# Side-chain substitutions in a minibinder against FMN-dependent NADH:quinone oxidoreductase

The starting design was a helical minibinder of 67 residues, and its target was FMN-dependent NADH:quinone oxidoreductase. Every structure and binding outcome described here came from computation rather than experiment.

Target sequence: MSKLLVVKAHPLTKEESRSVRALETFLASYRETNPSDEIEILDVYAPETNMPEIDEELLSAWGALRAGAAFETLSENQQQKVARFNELTDQFLSADKVVIANPMWNLNVPTRLKAWVDTINVAGKTFQYTAEGPKPLTSGKKALHIQSNGGFYEGKDFASQYIKAILNFIGVDQVDGLFIEGIDHFPDRAEELLNTAMTKATEYGKTF

Starting binder sequence: GELTPEERAALEAEIAAEIAELRELAEEGKTDREKRIEFFERANALLQLADKYGIANGVRMIMALLQ

This is the structural model for those sequences.
Amino acid sequence: MSKLLVVKAHPLTKEESRSVRALETFLASYRETNPSDEIEILDVYAPETNMPEIDEELLSAWGALRAGAAFETLSENQQQKVARFNELTDQFLSADKVVIANPMWNLNVPTRLKAWVDTINVAGKTFQYTAEGPKPLTSGKKALHIQSNGGFYEGKDFASQYIKAILNFIGVDQVDGLFIEGIDHFPDRAEELLNTAMTKATEYGKTF
Amino acid sequence: GELTPEERAALEAEIAAEIAELRELAEEGKTDREKRIEFFERANALLQLADKYGIANGVRMIMALLQ
Repeated sequence: MSKLLVVKAHPLTKEESRSVRALETFLASYRETNPSDEIEILDVYAPETNMPEIDEELLSAWGALRAGAAFETLSENQQQKVARFNELTDQFLSADKVVIANPMWNLNVPTRLKAWVDTINVAGKTFQYTAEGPKPLTSGKKALHIQSNGGFYEGKDFASQYIKAILNFIGVDQVDGLFIEGIDHFPDRAEELLNTAMTKATEYGKTF
Repeated sequence: GELTPEERAALEAEIAAEIAELRELAEEGKTDREKRIEFFERANALLQLADKYGIANGVRMIMALLQ
């Protein structure tokens, strides 16, 4: 029995998002193949997710804690942000497998996916500073990055390279990519390109 | 692992005392590389201890020091 963390990083549904459609195709196949596995879905755009951002309020809270303030003396909003940030770090640490699904926006990942990345790159939890520099603290995890691109990048875009690099940095060495590509540039090939991507999503569901 | 209430209180006090020492060491490490390395080593170890026994406020303070 494994634990799969799903990071859904698109505000729209499968009817309007190719990356969400591929994610749901993957999950249908994954559930059939792995009926005993625990699946936890983190929708970074859902209001109830309460995704923290590194902002003035959070930095001030960390500054106060660093100076010795008791957690209970922080404002209510600061307490919630600090606790939520730590919860997301621990949620990631508890997972054996991670699947991330996002569109490419402006050659990069969406803002709220970057906010999630901040919660999993944490000194002392997912990596540590040593005399030889930073060293990963995680092991045994694997990841699948599902991303929709208007053109063909084949993993050479900044967004997918960043996701791979940041996961490698914390010790996730097995990072596969499932890219839905080319449809905006070649709309006459849309059916072919979508079918190819959904077939790959099904295959990953069987083997991930 | 569960701690009695007395054992938990003693551990919390120990962690608080170590955090105070870490804060001084962090300040010294701004101008001394060996002190900075010592800070990271001790902070990493203390964080693992606090996390193991669910000392939530200790975890939060040590994580803030490590930023």

The binder presented mainly its second and third helices. Along helix 2, I37, F40 and L47 rested against target A131, Y129 and G124, respectively, while N44 hydrogen-bonded to target Q128 and D51 formed a salt bridge with target K125.

On helix 3, N57 hydrogen-bonded to target E72, R60 lay across target F71 and V82, M61 met target G68, and M63 touched target N86 and K125. Binder A64 nestled against target W62, L65 and R66, and the binder's closing L65, L66 and Q67 met target R66, A123 and W62. From helix 1, R23 hydrogen-bonded to the backbone of target R66. This design was the initial reference, meaning the best so far, on which each round was built and judged.

Round 1. Predicted binding strength for the R60W and L66I variant seemed lower than for the reference. Both substitutions lay on helix 3, where the arginine had covered target F71 and V82 and the leucine target A123. The variant could not be placed reliably, and neither change could be blamed alone.

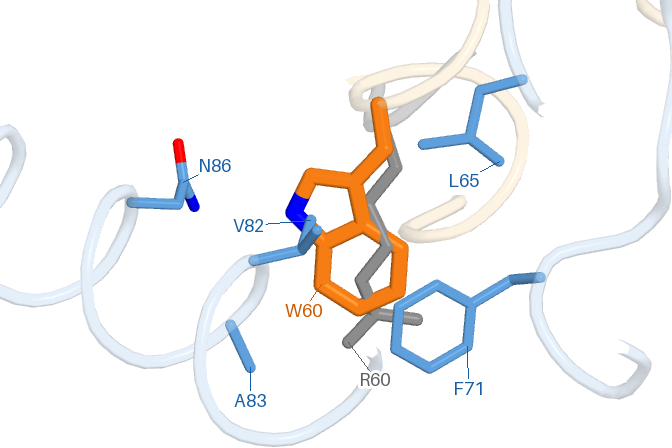
Binder R60W near target F71, V82 and N86, with the old side chain in gray, the new in orange and target residues in blue. Only one of the repeated predictions is pictured each time, with dashes for its possible hydrogen bonds; the text follows the consensus of the predictions, so the two can differ.

Round 2. Introduced into helix 2, I37Y gave a modelled affinity that was compromised. Isoleucine had leaned on A131 in a target loop. The larger ring may have fitted poorly there, but no dependable structure emerged to show it.

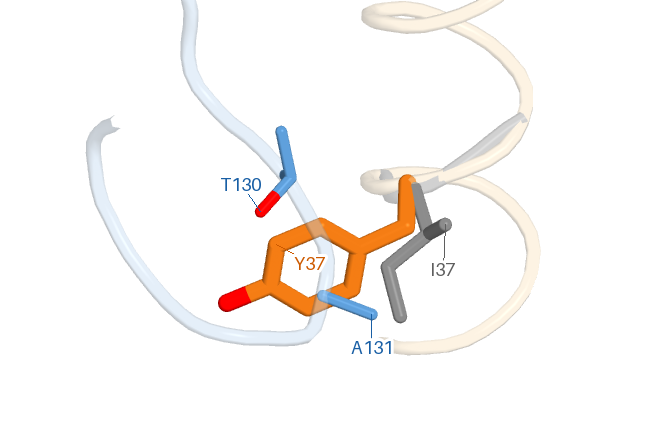
Binder I37Y beside target T130 and A131.

Round 3. The computed affinity of the R60Y variant, set against the reference, came out ahead, and the substitution was kept. Tyrosine retained the contacts with target F71 and V82 and extended them to A83 and N86. Its flat ring probably covered this helical surface better than a flexible, charged chain. Binder D51 also came near the like charge of target D90.

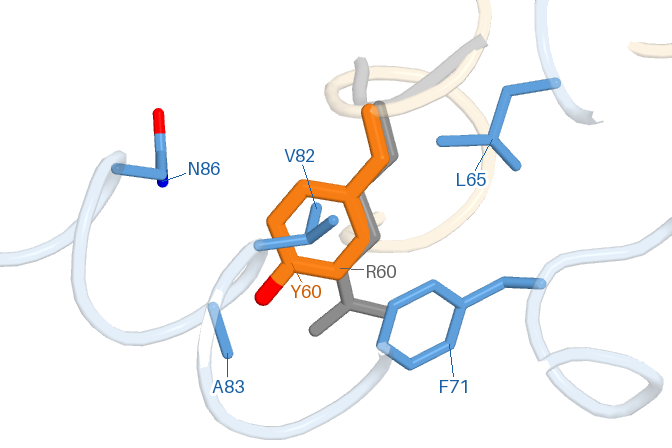
Binder R60Y among target F71, V82, A83 and N86.

Round 4. On helix 3, M61R left the predicted affinity essentially unchanged and was not adopted. Methionine had rested on target G68, whereas arginine only grazed target L65, G68 and A69, and binder A64 lost its packing against target R66. These shifts apparently had little net cost.

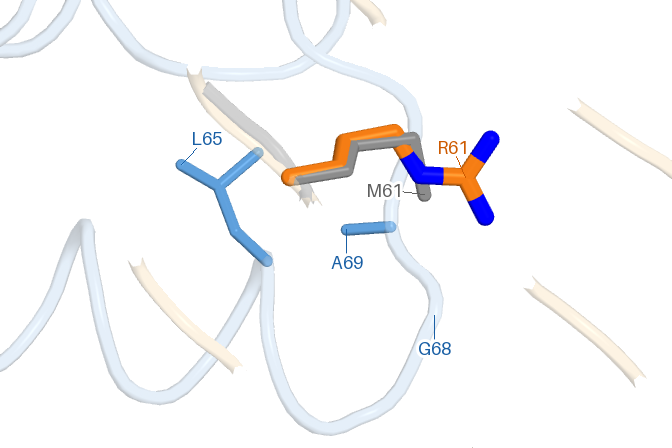
Binder M61R beside target L65, G68 and A69.

Round 5. In the mutant carrying R33L and M61Y, modelled target binding was diminished. On helix 2, R33 had hydrogen-bonded to the backbone of target A131, and leucine made no lasting contact. Y61 exchanged target G68 for L65 and bonded to the backbone of A69 and F71, while binder L47 reached target K125. Losing the arginine may have outweighed these gains, but the effects were not separated.

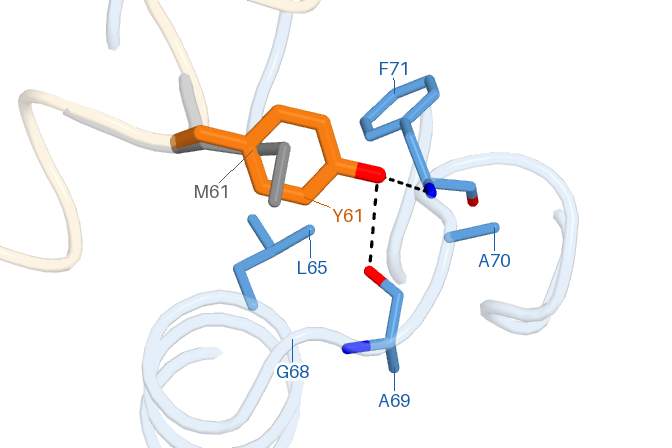
Binder M61Y with target L65, G68, A69 and F71.

Round 6. F40Y was predicted to be favorable for binding and joined R60Y in the reference. Both rings lay against target Y129 from helix 2, so the contacts did not explain the gain. The hydroxyl may have suited a partly exposed site.

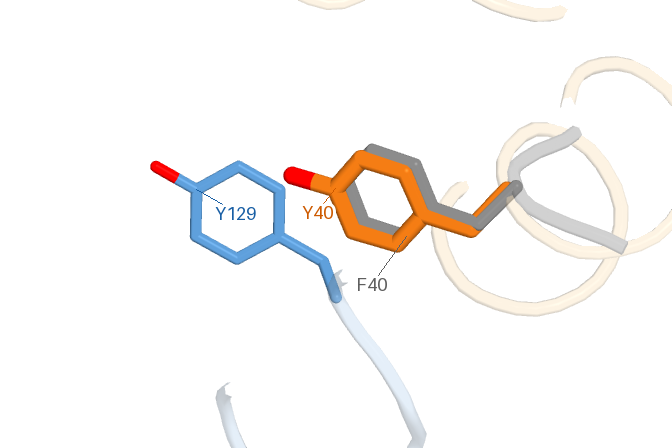
Binder F40Y beside target Y129.

Round 7. Binding strength for the N44F variant was computed to be lower than for the reference. Phenylalanine spread from helix 2 over target G124, Q128 and L137, and binder Y40 gained a backbone hydrogen bond with target Q128. The asparagine's own bond to that residue disappeared, however, and the added nonpolar contact seemed a poor replacement for a small, neutral amide.

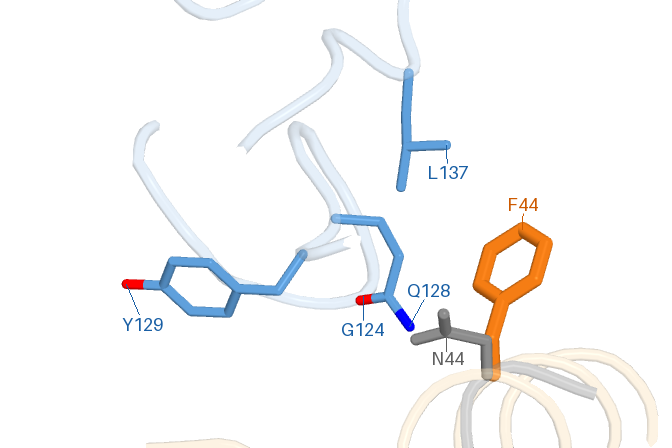
Binder N44F among target G124, Q128 and L137.

Round 8. Placed at the binder's C-terminus, Q67R gave an expected affinity that was conserved, and glutamine stayed. Either side chain lay against target W62, plausibly through the methylene groups that both possess.

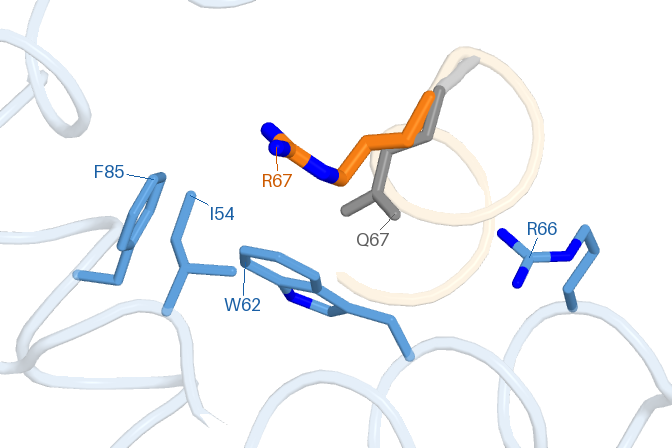
Binder Q67R near target W62, R66 and F85.

Round 9. The modelled affinity of the N44D and L66M variant came out behind that of the reference. Aspartate kept a hydrogen bond to target Q128 but no longer packed against it, and methionine reached beyond target A123 to G124. A new charge at the interface or a more flexible chain could each have carried a cost.

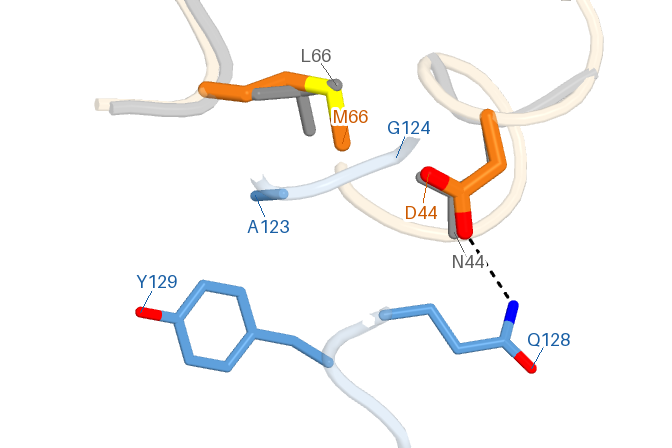
Binder N44D and L66M with target A123, G124 and Q128.

Round 10. Together on helix 3, N57K and Y60M lowered the predicted affinity sharply. Lysine replaced the hydrogen bond to target E72 with a salt bridge, while methionine gave up the ring's contact with target N86. Binder M61 and A64 lost their packing against target G68 and R66. Neither the ion pair nor a new bond from binder N44 to the backbone of target Y129 appeared to compensate.

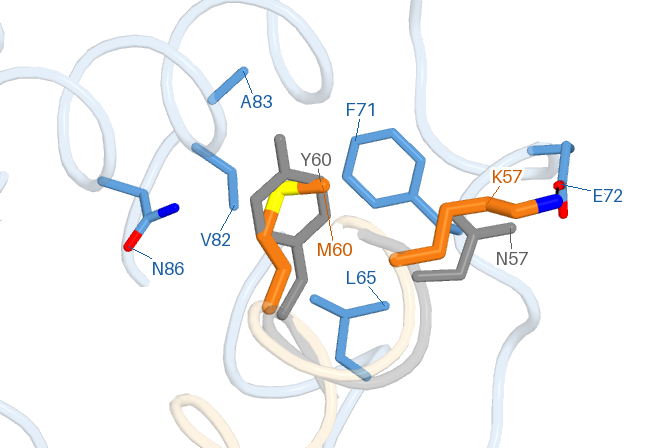
Binder N57K and Y60M with target F71, E72, V82 and N86.

Round 11. For mutant L66Y, computed target binding was greatly diminished. Near the end of helix 3, tyrosine kept the leucine's contact with target A123 and added G124, so the contacts alone did not account for the loss. This target loop may have accommodated a bulky, polar ring poorly.

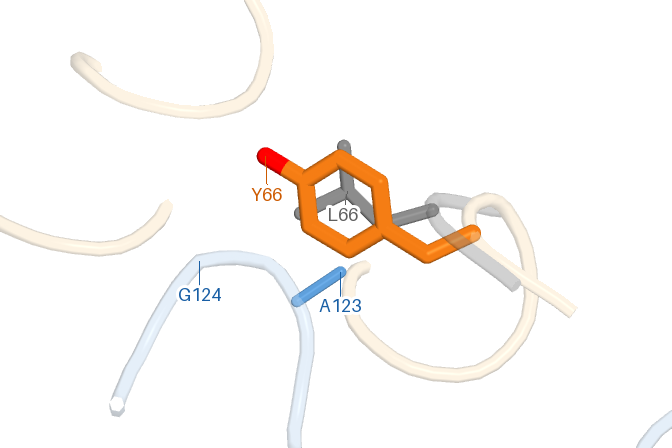
Binder L66Y beside target A123 and G124.

Round 12. The pairing of D51L and L65V was predicted to be strongly unfavorable for binding. Binder D51 had formed the salt bridge to target K125, despite nearby D90, and binder L65 had leaned on target R66. Removing the ion pair was a plausible cause, but the variant gave no trustworthy complex, and valine, a poorer helix former, may have contributed.

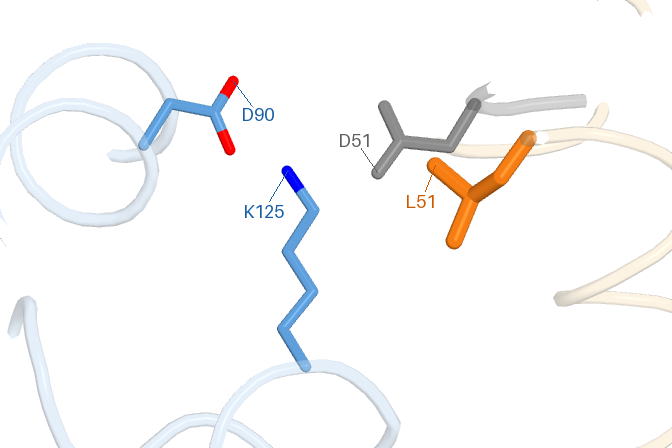
Binder D51L near target D90 and K125.

Round 13. Expected binding strength for the Y60M variant seemed lower than for the reference. Methionine held target F71 and V82 but released A83 and N86, and binder M61 slipped from target G68. Binder D51 no longer sat close to target D90, yet any relief of repulsion apparently mattered less than the ring's coverage.

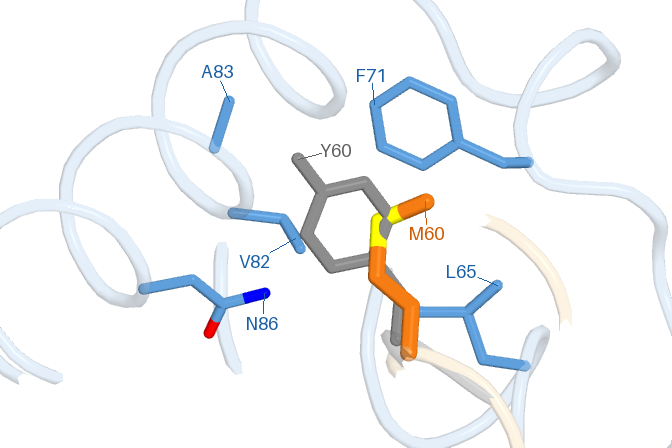
Binder Y60M among target F71, V82, A83 and N86.

Round 14. Introduced into helix 3, N57Y gave a modelled affinity that was severely compromised. Asparagine had lain against target F71 and hydrogen-bonded to E72, whereas tyrosine merely brushed F71. The ring was probably too large to take up the amide's position beside this loop.

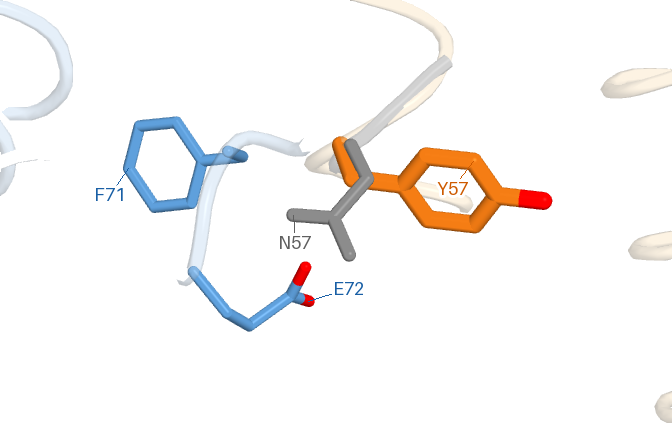
Binder N57Y beside target F71 and E72.

Round 15. The predicted affinity of the A56M and M61Q variant came out ahead of the reference, and both helix 3 substitutions were carried forward. M56 skimmed target N86, where alanine had made no persistent contact. Q61 met target L65 and hydrogen-bonded to the backbone of G68 and A69. Binder Y60 also reached target L65, while binder N57 stopped packing against target F71. An amide satisfying the loop backbone was a plausible explanation, although neither substitution was tested alone.

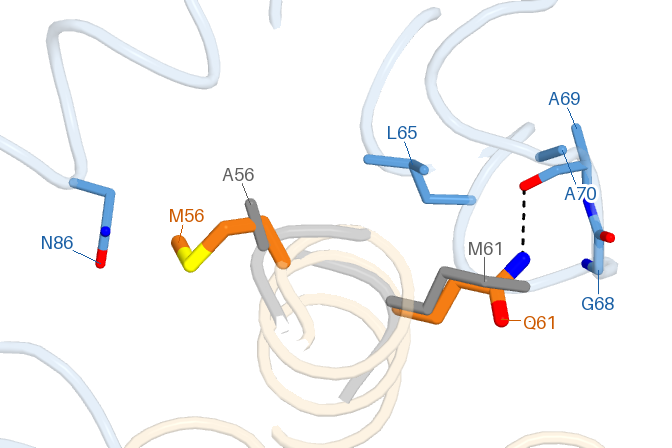
Binder A56M and M61Q with target L65, G68, A69 and N86.

Round 16. In combination, M63Q and Q67R kept the computed affinity about level, and neither was retained. On helix 3, Q63 traded the methionine's packing against target N86 and K125 for a hydrogen bond to N86. The terminal arginine touched target F85 as well as W62. Gains and losses may have balanced.

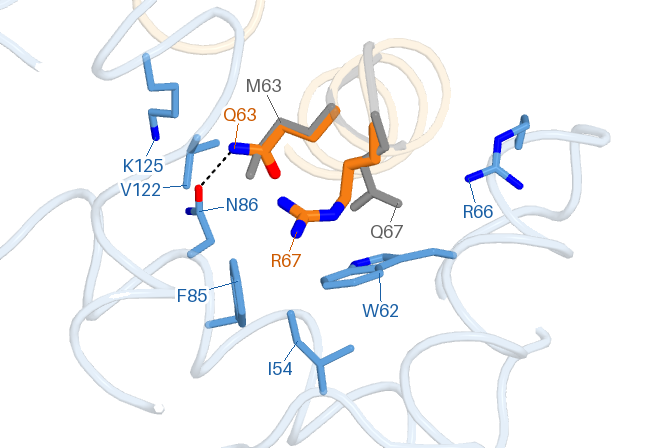
Binder M63Q and Q67R with target W62, F85, N86 and K125.

Round 17. In mutant L47D, predicted target binding was much diminished. Leucine had extended from helix 2 over target G124. No reliable arrangement was found for the variant, but burying a carboxylate against a glycine would probably have cost much of its hydration.

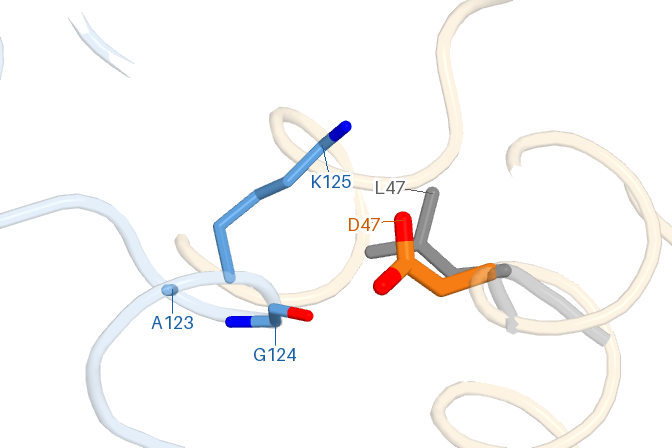
Binder L47D near target A123, G124 and K125.

Round 18. Y60M, now made alongside M56 and Q61, was modelled as highly unfavorable for binding. Tyrosine had spanned target L65, F71, V82, A83 and N86, of which methionine kept only F71. Binder N57 regained a hydrogen bond to target E72, and binder D51 moved away from target D90. The penalty exceeded that of round 13, perhaps because more of the ring's footprint was lost.

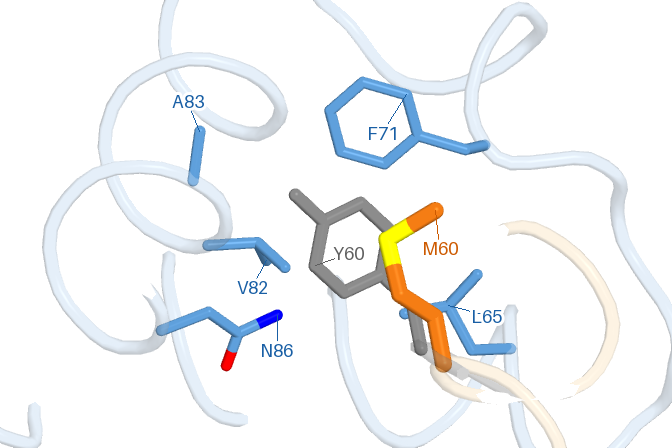
Binder Y60M among target L65, F71, V82, A83 and N86.

The best design was that of round 15, carrying F40Y, A56M, R60Y and M61Q. Its predicted binding ranked far above that of the starting design, and its interface was modelled with confidence.

Final binder sequence: GELTPEERAALEAEIAAEIAELRELAEEGKTDREKRIEFYERANALLQLADKYGIMNGVYQIMALLQ

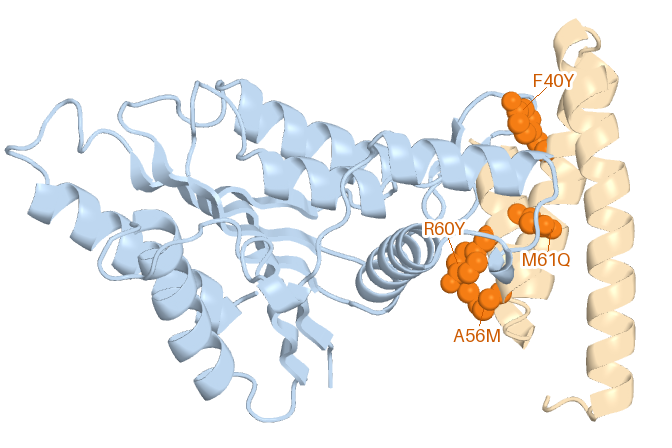
The final complex, with the target in pale blue, the binder in pale orange and side chains that differ from the start as orange spheres.

Against this target, the predictions favored tyrosine at binder position 60, spread over the target surface around F71, V82 and N86, and tyrosine at 40, against target Y129. They favored neutral amides at the polar sites: binder N44 at target Q128, N57 beside target F71 and E72, and Q61, tested only with M56, at the backbone of target G68 and A69. Leucines at binder 47 and 66 suited the small target residues G124 and A123. Support for keeping binder R33, D51 and L65 came only from paired substitutions, while position 67 tolerated arginine, alone or with glutamine at 63.

The predictions disfavored aspartate at binder 47, methionine at 60, and the aromatic rings tried at 37, 44, 57 and 66. A side chain that touched more of the target did not necessarily improve predicted binding, and its size and polarity apparently had to suit the site as well.